Interviewer: What chemical problem does this site pose?

Designer: The target is a bacterial Dabb family protein. The site mixes exposed leucines and a tyrosine with several acidic side chains, along a helix and the following strand. A nanobody has to cover the greasy parts while satisfying the polar groups among them. All structures and outcomes here are computed, and none has been checked by experiment.

Interviewer: The target sequence is: MIQHIVLFRVKDGTPRELQQKACDRLEGLAGKIPGVRSLKAGLDIGVSGNFDFGLVAELDDQAALDRFSTDAGHLDVAYWILEFREEIAILDIAR

The starting nanobody is: DVQLQASGGGSVQAGGSLRLSCVASQNISDNWVLGWYRQVPGSQRERVALIHKGETRYAGSVEGRFTISRDNAKNSIYLQMNNLKPEDSAVYYCRALHRKSYWGQGTQVTVSS

Predicted complex (target, then binder):
């Protein structure tokens, strides 16, 4: 199993509503991609210096990660996030 | 840190063509998301084209007329602009994203009717 962790930092002035919409669209991918067991996304609680929002996905294996990474629905969300994203960090943990 | 140098802008009559170029100061790979954006004074910068691995995406207003491409060996991003219209007049910016976002300085495109 792979735990896929993604953190996003947004442009200054990006509305919290837009960030929440990004979380909702990311969670909407759950159950649509084979091998994605769960996907949870949310806003940071507001700690200075932290990233702004992120997700944790539980994936069956490397094949599931590859399917997620190339899924058309996921790419549509990811490319939309680019319009207000300044930074991304990714960590994949084997479990 | 990546520096992007945009060029190829200029003045052209409606119906004409231009090719924009953008050179990166270090290697860019297919994992990078590369794009061209444009901005008219008083408006937000808008994405015109994107290329990432095997994916390309275009704004509806330019689809069929503009083509984004990349040459990884030359660390370069291109925008071929055909059948130009006055409403295409703007400053065009290249963008490269991997972990962070980097922008070119812009190149002016002016299309006369």

Numbering runs sequentially along each chain, with no antibody scheme. Where does the binder sit?

Designer: Its CDR2 lies against the target's Leu75, Asp76 and Tyr79, while its framework residues Tyr37 and Arg47 meet the target's Glu83. CDR1 and CDR3 share the target's Leu82, and CDR3 continues along to Ile88. Each candidate is built on the working design, the best so far, and compared with it.

Interviewer: How does Leu50Val with Glu55Asp look for binding?

Designer: Poor; predicted binding deteriorates sharply. In CDR2, Leu50 rests against the target's Tyr79 and Glu55 against its Leu75. Both mutations shorten the side chain, and no reliable complex emerges. Lost reach is a plausible cause, but I can't assign it to either one.

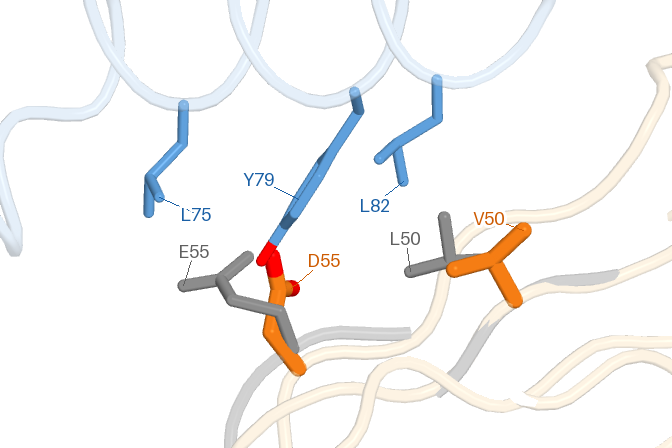
Leu50Val and Glu55Asp laid onto the earlier pose near Leu75, Tyr79 and Leu82, with old side chains gray, new ones orange and target residues blue. Only one of the repeated predictions is pictured each time, with dashes for its possible hydrogen bonds; the text goes by what most predictions agree on, which may be fewer bonds.

Interviewer: Would ordering Arg99Ile give me a better binder than I have now?

Designer: No, a worse one by prediction. This CDR3 position hydrogen bonds to the target's Ile88, backbone to backbone, and isoleucine keeps that bond. The contacts don't explain the decline.

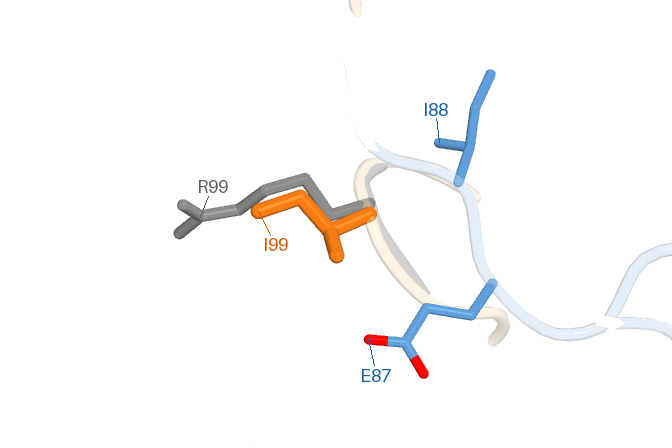
Arg99Ile beside the target's Glu87 and Ile88.

Interviewer: Characterise the effect of Leu50Tyr with Arg95Val on binding.

Designer: Unfavourable: modelled binding suffers badly, and the binder's placement becomes uncertain. Tyrosine adds bulk where leucine meets the target's Tyr79. In CDR3, valine cannot supply Arg95's hydrogen bonds to the target backbone at Leu82 and Arg85. Either could be responsible.

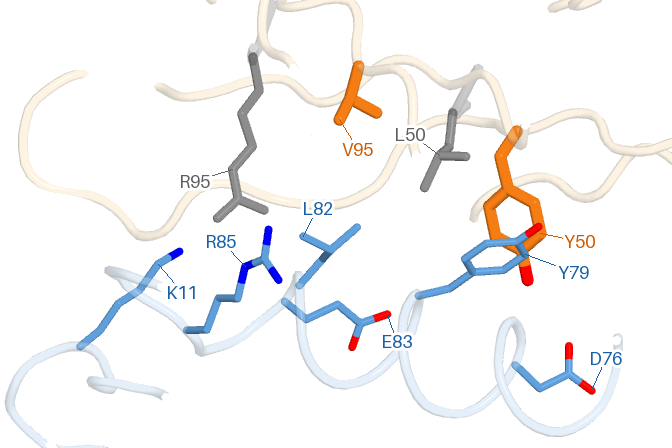
Leu50Tyr and Arg95Val with the target's Tyr79, Leu82, Glu83 and Arg85.

Interviewer: How does Arg57Gly look?

Designer: Very poor; predicted binding falls steeply. Arg57, in CDR2, forms a salt bridge with the target's Asp76 and lies against Tyr79. Glycine can do neither and loosens the backbone, which probably explains why no dependable pose remains.

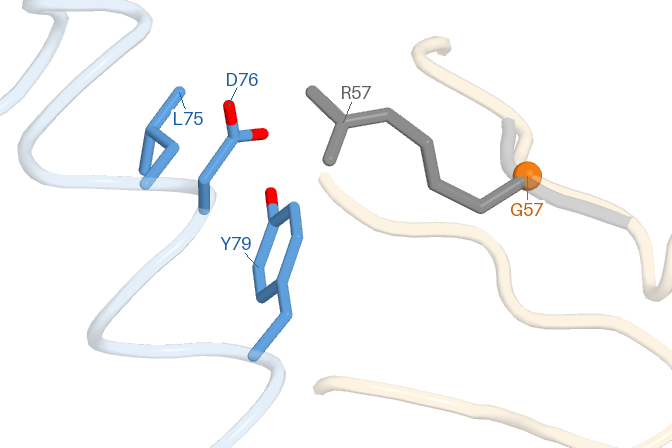
Arg57Gly laid onto the earlier pose by the target's Leu75, Asp76 and Tyr79.

Interviewer: Would Leu50Asn with Ser101Tyr give me a better binder?

Designer: No, a much worse one is expected, with no trustworthy pose. Asparagine puts a polar amide where leucine covers the target's Tyr79, and tyrosine enlarges a CDR3 residue that only grazes the target's Glu86. I suspect position 50, though no candidate changes it alone.

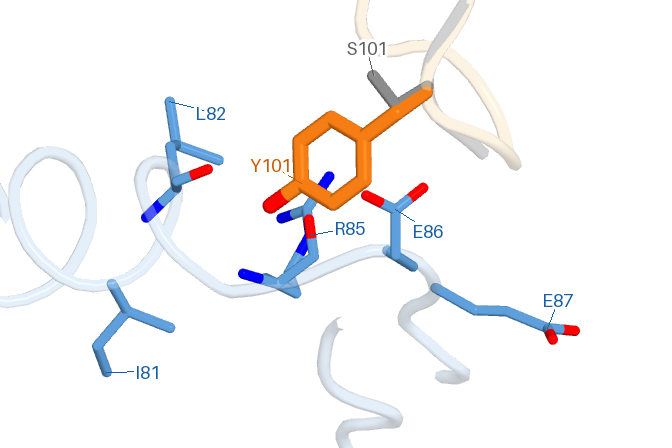
Ser101Tyr laid onto the earlier pose near the target's Arg85, Glu86 and Glu87.

Interviewer: Characterise the effect of His52Leu with Glu55Phe.

Designer: Strongly unfavourable in the prediction. His52, in CDR2, both touches and hydrogen bonds to the target's Tyr79. Leucine cannot make that bond, and phenylalanine replaces the glutamate beside the target's Leu75 with a rigid ring. The complex is too uncertain to say which matters.

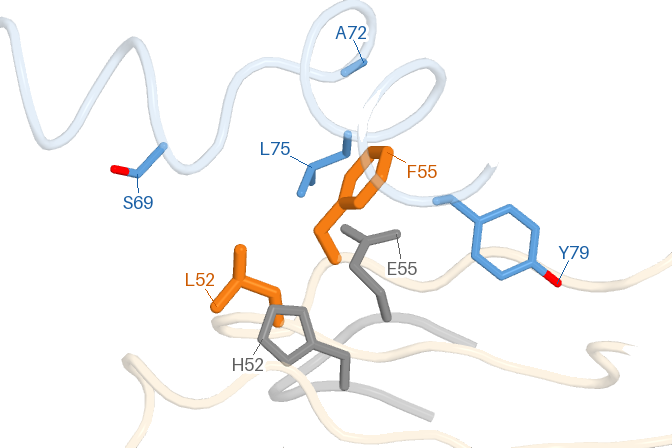
His52Leu and Glu55Phe near the target's Ala72, Leu75 and Tyr79.

Interviewer: How does Val33Ile look for binding?

Designer: Unremarkable, with predicted binding about unchanged. Valine in CDR1 already reaches the target's Leu82, and isoleucine does the same, so the extra carbon seems to add little here. The starting sequence remains the working design.

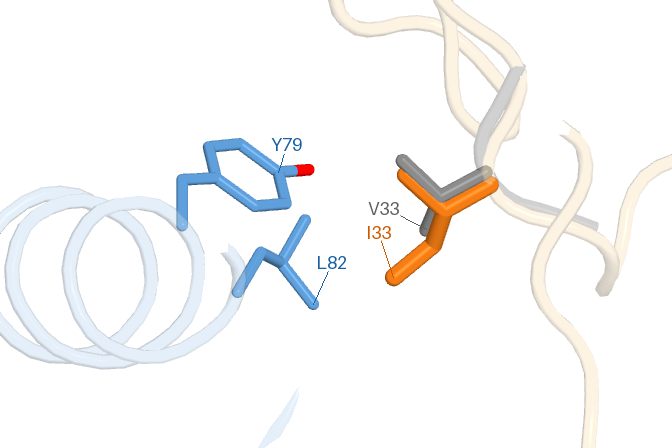
Val33Ile beside the target's Tyr79 and Leu82.

Interviewer: Would ordering Glu55Thr give me a better binder?

Designer: No, an equivalent one, as modelled. Threonine gives up glutamate's contact with the target's Leu75 and merely brushes Tyr79. That suggests the Leu75 contact is dispensable.

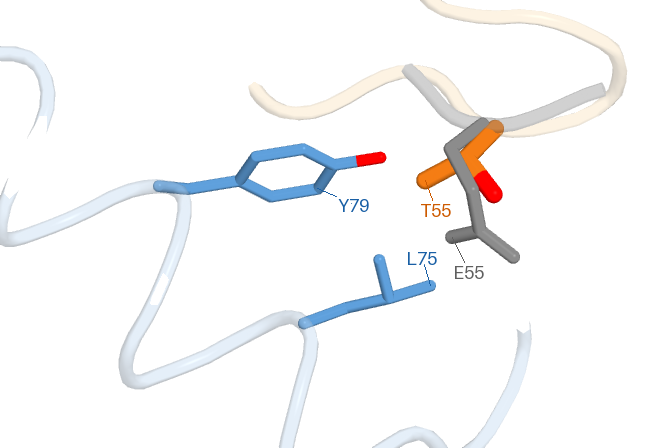
Glu55Thr near the target's Leu75 and Tyr79.

Interviewer: Characterise the effect of His52Asn with Glu55Asp.

Designer: Favourable: predicted binding improves, and this becomes the working design. Asn52 preserves histidine's contact and hydrogen bond with the target's Tyr79. Asp55 leaves the target's Leu75 and also hydrogen bonds to Tyr79, while the binder's Val33 slips away from Leu82. Short polar side chains seem to suit the tyrosine, though neither gets sole credit. Glu55Asp also appeared alongside Leu50Val, so its partner evidently matters.

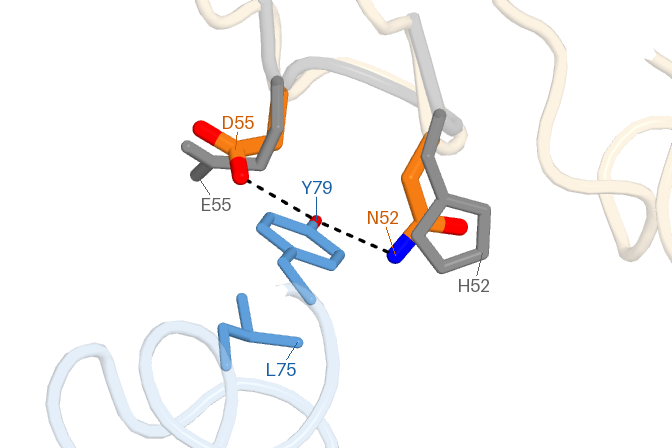
His52Asn and Glu55Asp with the target's Leu75 and Tyr79.

Interviewer: How does Arg99Ser look?

Designer: Unremarkable; computed binding stays about level. The backbone bond to the target's Ile88 persists, so arginine's length and charge appear unnecessary. The working design keeps Arg99.

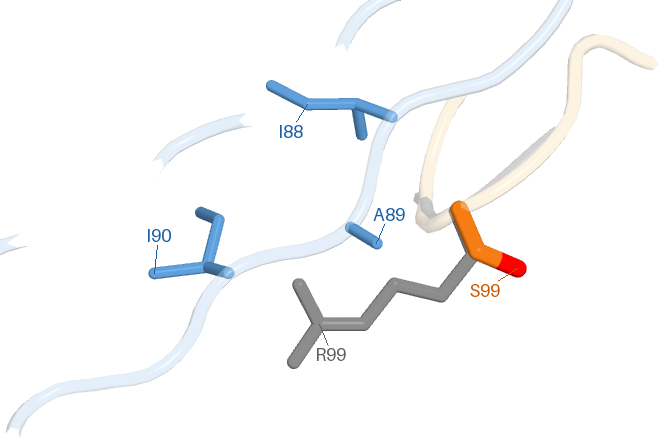
Arg99Ser beside the target's Ile88, Ala89 and Ile90.

Interviewer: Would Arg95Ile give me a better binder?

Designer: No, a far worse one by prediction, without a credible pose. Arg95 hydrogen bonds to the target's Leu82 backbone, and isoleucine's side chain has no donor. This mutation comes alone, so it points to a real need for arginine's reach and polar tip.

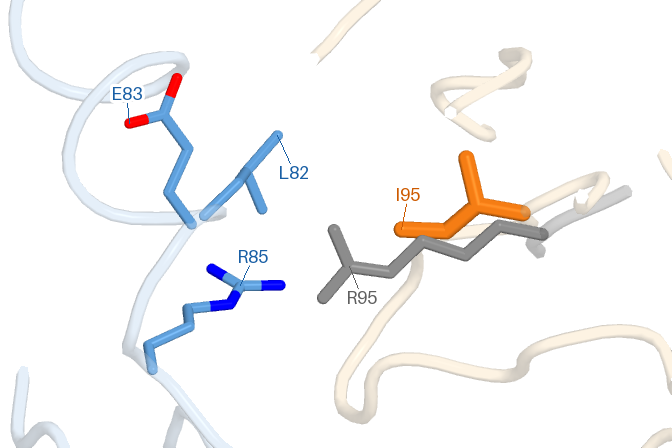
Arg95Ile near the target's Leu82, Glu83 and Arg85.

Interviewer: Characterise the effect of Val33Ile on the current working design.

Designer: Favourable: modelled binding improves, and Ile33 is carried forward. Since the CDR2 mutations, Val33 only skims the target's Leu82, and the longer isoleucine restores the contact. A mutation that was neutral earlier apparently helps once there is a gap to fill.

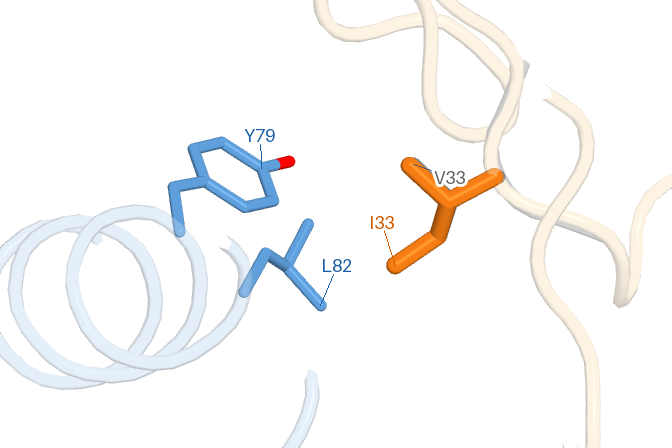
Val33Ile with the target's Tyr79 and Leu82.

Interviewer: How does Arg57Glu with Leu97Tyr look for binding?

Designer: Poor; predicted binding deteriorates severely, and the pose is unresolved. Glutamate would put a negative charge where arginine pairs with the target's Asp76. Tyrosine may also crowd the spot where CDR3's Leu97 meets the target's Leu82, but the effects can't be separated.

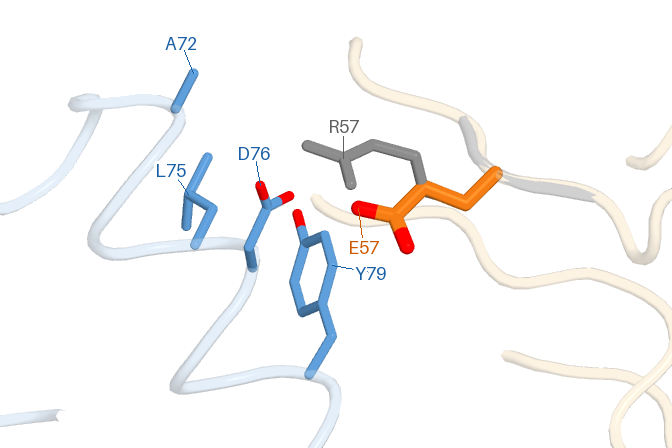
Arg57Glu laid onto the earlier pose near the target's Leu75, Asp76 and Tyr79.

Interviewer: Would ordering Leu50Ile with Asn52Phe give me a better binder?

Designer: No, an equivalent one is expected, so neither is kept. Ile50 still covers the target's Tyr79. Phe52 loses the hydrogen bond but lies against both Tyr79 and Leu75, and the binder's Asp55 now touches Leu75 too. Added nonpolar contact may offset the missing bond.

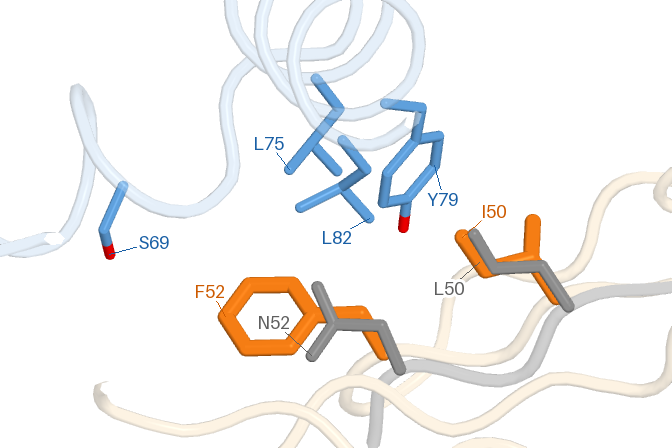
Leu50Ile and Asn52Phe with the target's Leu75, Tyr79 and Leu82.

Interviewer: Characterise the effect of Leu97Val with Arg99Ser.

Designer: Favourable: predicted binding improves, and both join the working design. Val97 retains leucine's contact with the target's Leu82, and Ser99 retains the backbone bond to Ile88. Arg99Ser was neutral by itself in an earlier background, which hints at valine or the combination, but the contacts don't reveal why.

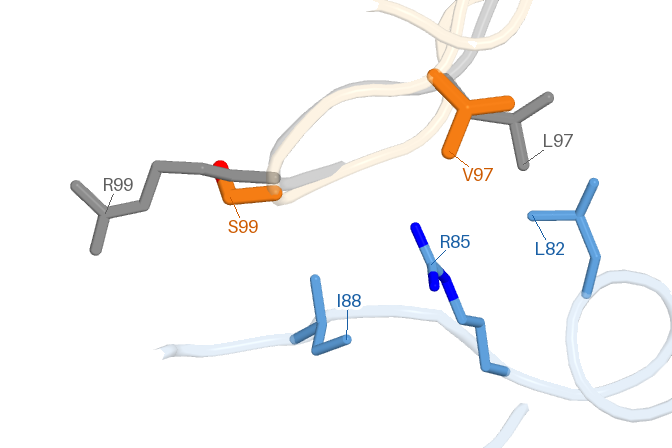
Leu97Val and Arg99Ser near the target's Leu82, Arg85 and Ile88.

Interviewer: How does Arg95Tyr with Ser101Arg look?

Designer: Poor; computed binding drops a long way. Arg95 by now has a salt bridge to the target's Glu83 as well as its bond to the Leu82 backbone, despite sitting near the positive Lys11. Tyr95 only brushes Leu82, and the binder's Tyr37 loses its packing against Glu83. Arg101 gains a salt bridge to the target's Glu86 but presses against Lys11. The new ion pair seems poor compensation for losing Arg95.

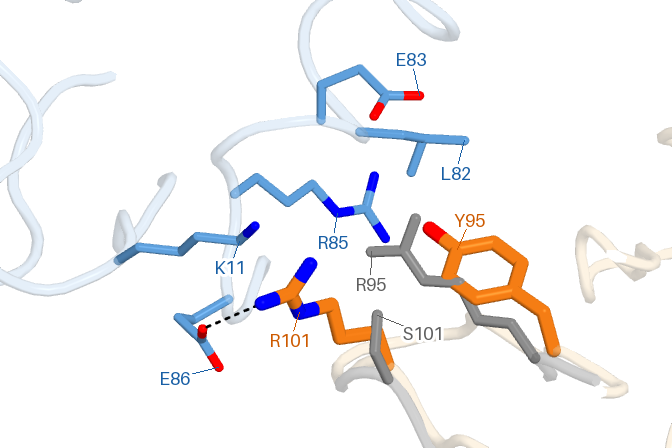
Arg95Tyr and Ser101Arg with the target's Lys11, Leu82, Glu83 and Glu86.

Interviewer: Would Arg57Trp give me a better binder?

Designer: No, a much worse one, and the prediction finds no convincing pose. Tryptophan could in principle cover the target's Tyr79, but it cannot form arginine's salt bridge with Asp76. Size alone appears to be no substitute.

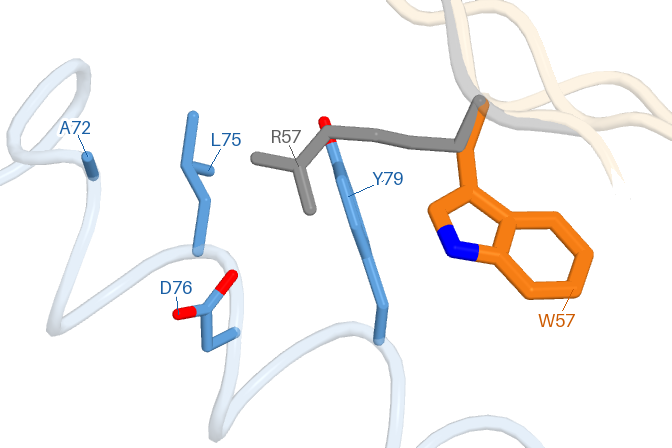
Arg57Trp laid onto the earlier pose by the target's Leu75, Asp76 and Tyr79.

Interviewer: Characterise the effect of Arg57Ile with Ser99Thr.

Designer: Unfavourable: modelled binding suffers. Ile57 still touches the target's Tyr79 but gives up the Asp76 salt bridge, while Thr99 keeps the backbone bond to Ile88. The binder's Arg47 shifts its packing from Tyr79 to Glu83, its Leu50 reaches Leu82, and its Arg95 moves clear of Lys11. The lost salt bridge is the likeliest cause, though threonine may contribute.

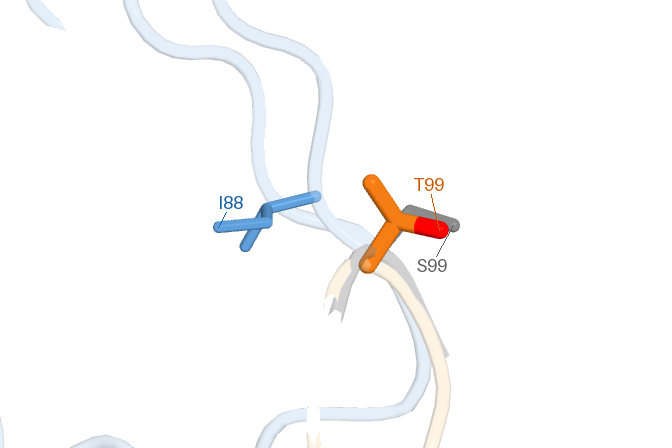
Ser99Thr beside the target's Ile88.

Interviewer: How does Arg57Glu with His98Trp look for binding?

Designer: Poor; predicted binding deteriorates greatly. Glu57 sits near the target's Asp76, turning attraction into repulsion, and no longer lies against Tyr79. In CDR3, Trp98 keeps histidine's backbone hydrogen bond to the target's Arg85. The binder's Arg95 again leaves Lys11, without rescuing the result. Position 57 is the probable culprit, given how its other replacements fare.

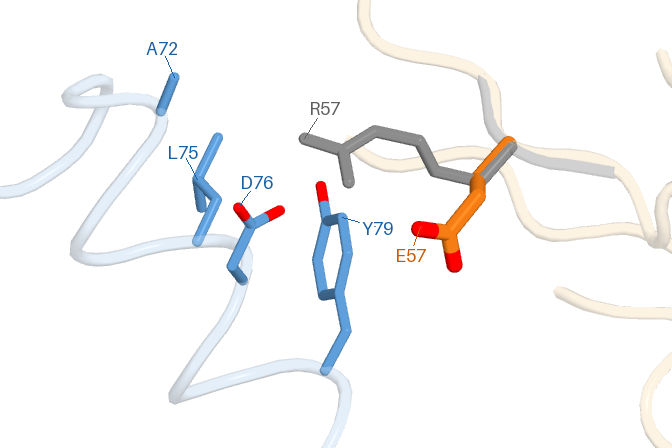
Arg57Glu near the target's Leu75, Asp76 and Tyr79.

Interviewer: Which design comes out best overall?

Designer: The one carrying Val33Ile, His52Asn, Glu55Asp, Leu97Val and Arg99Ser. It is predicted to bind far better than the start, with a confidently modelled interface.

Its sequence is: DVQLQASGGGSVQAGGSLRLSCVASQNISDNWILGWYRQVPGSQRERVALINKGDTRYAGSVEGRFTISRDNAKNSIYLQMNNLKPEDSAVYYCRAVHSKSYWGQGTQVTVSS

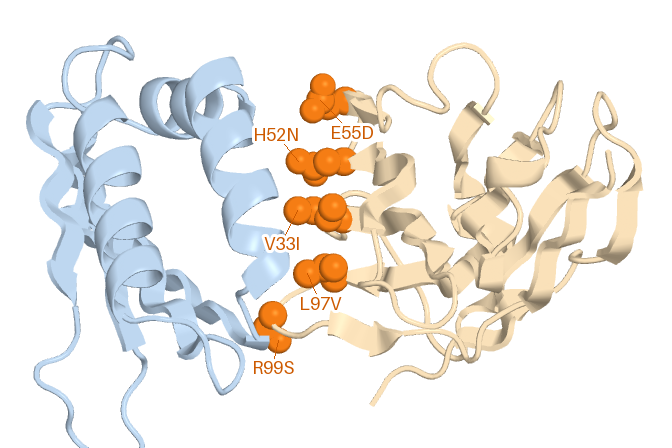
The whole final complex, with the target pale blue, the binder pale orange and side chains that differ from the start as orange spheres.

Interviewer: What does this target want from a binder?

Designer: The predictions favour keeping the binder's Arg57, paired with the target's Asp76, and its Arg95, which reaches Glu83 and the Leu82 backbone. Every candidate replacing either fares worse. The framework's Tyr37 and Arg47 also hold Glu83, although neither is varied.

Around the target's Tyr79, they favour leucine at binder position 50 and the short polar pair Asn52 and Asp55, with Ile50 plus Phe52 a comparable alternative. The target's Leu82 suits modest, branched nonpolar side chains, here Ile33 and Val97. Binder positions 98 and 99 bond through their backbones, and serine suffices at 99, while Lys100 rests against the target's Glu87.

They argue against an acid facing Asp76, uncharged replacements for Arg57 or Arg95, and isoleucine at 99. Shorter, polar or aromatic residues at 50 also look risky, though that evidence comes only from paired mutations.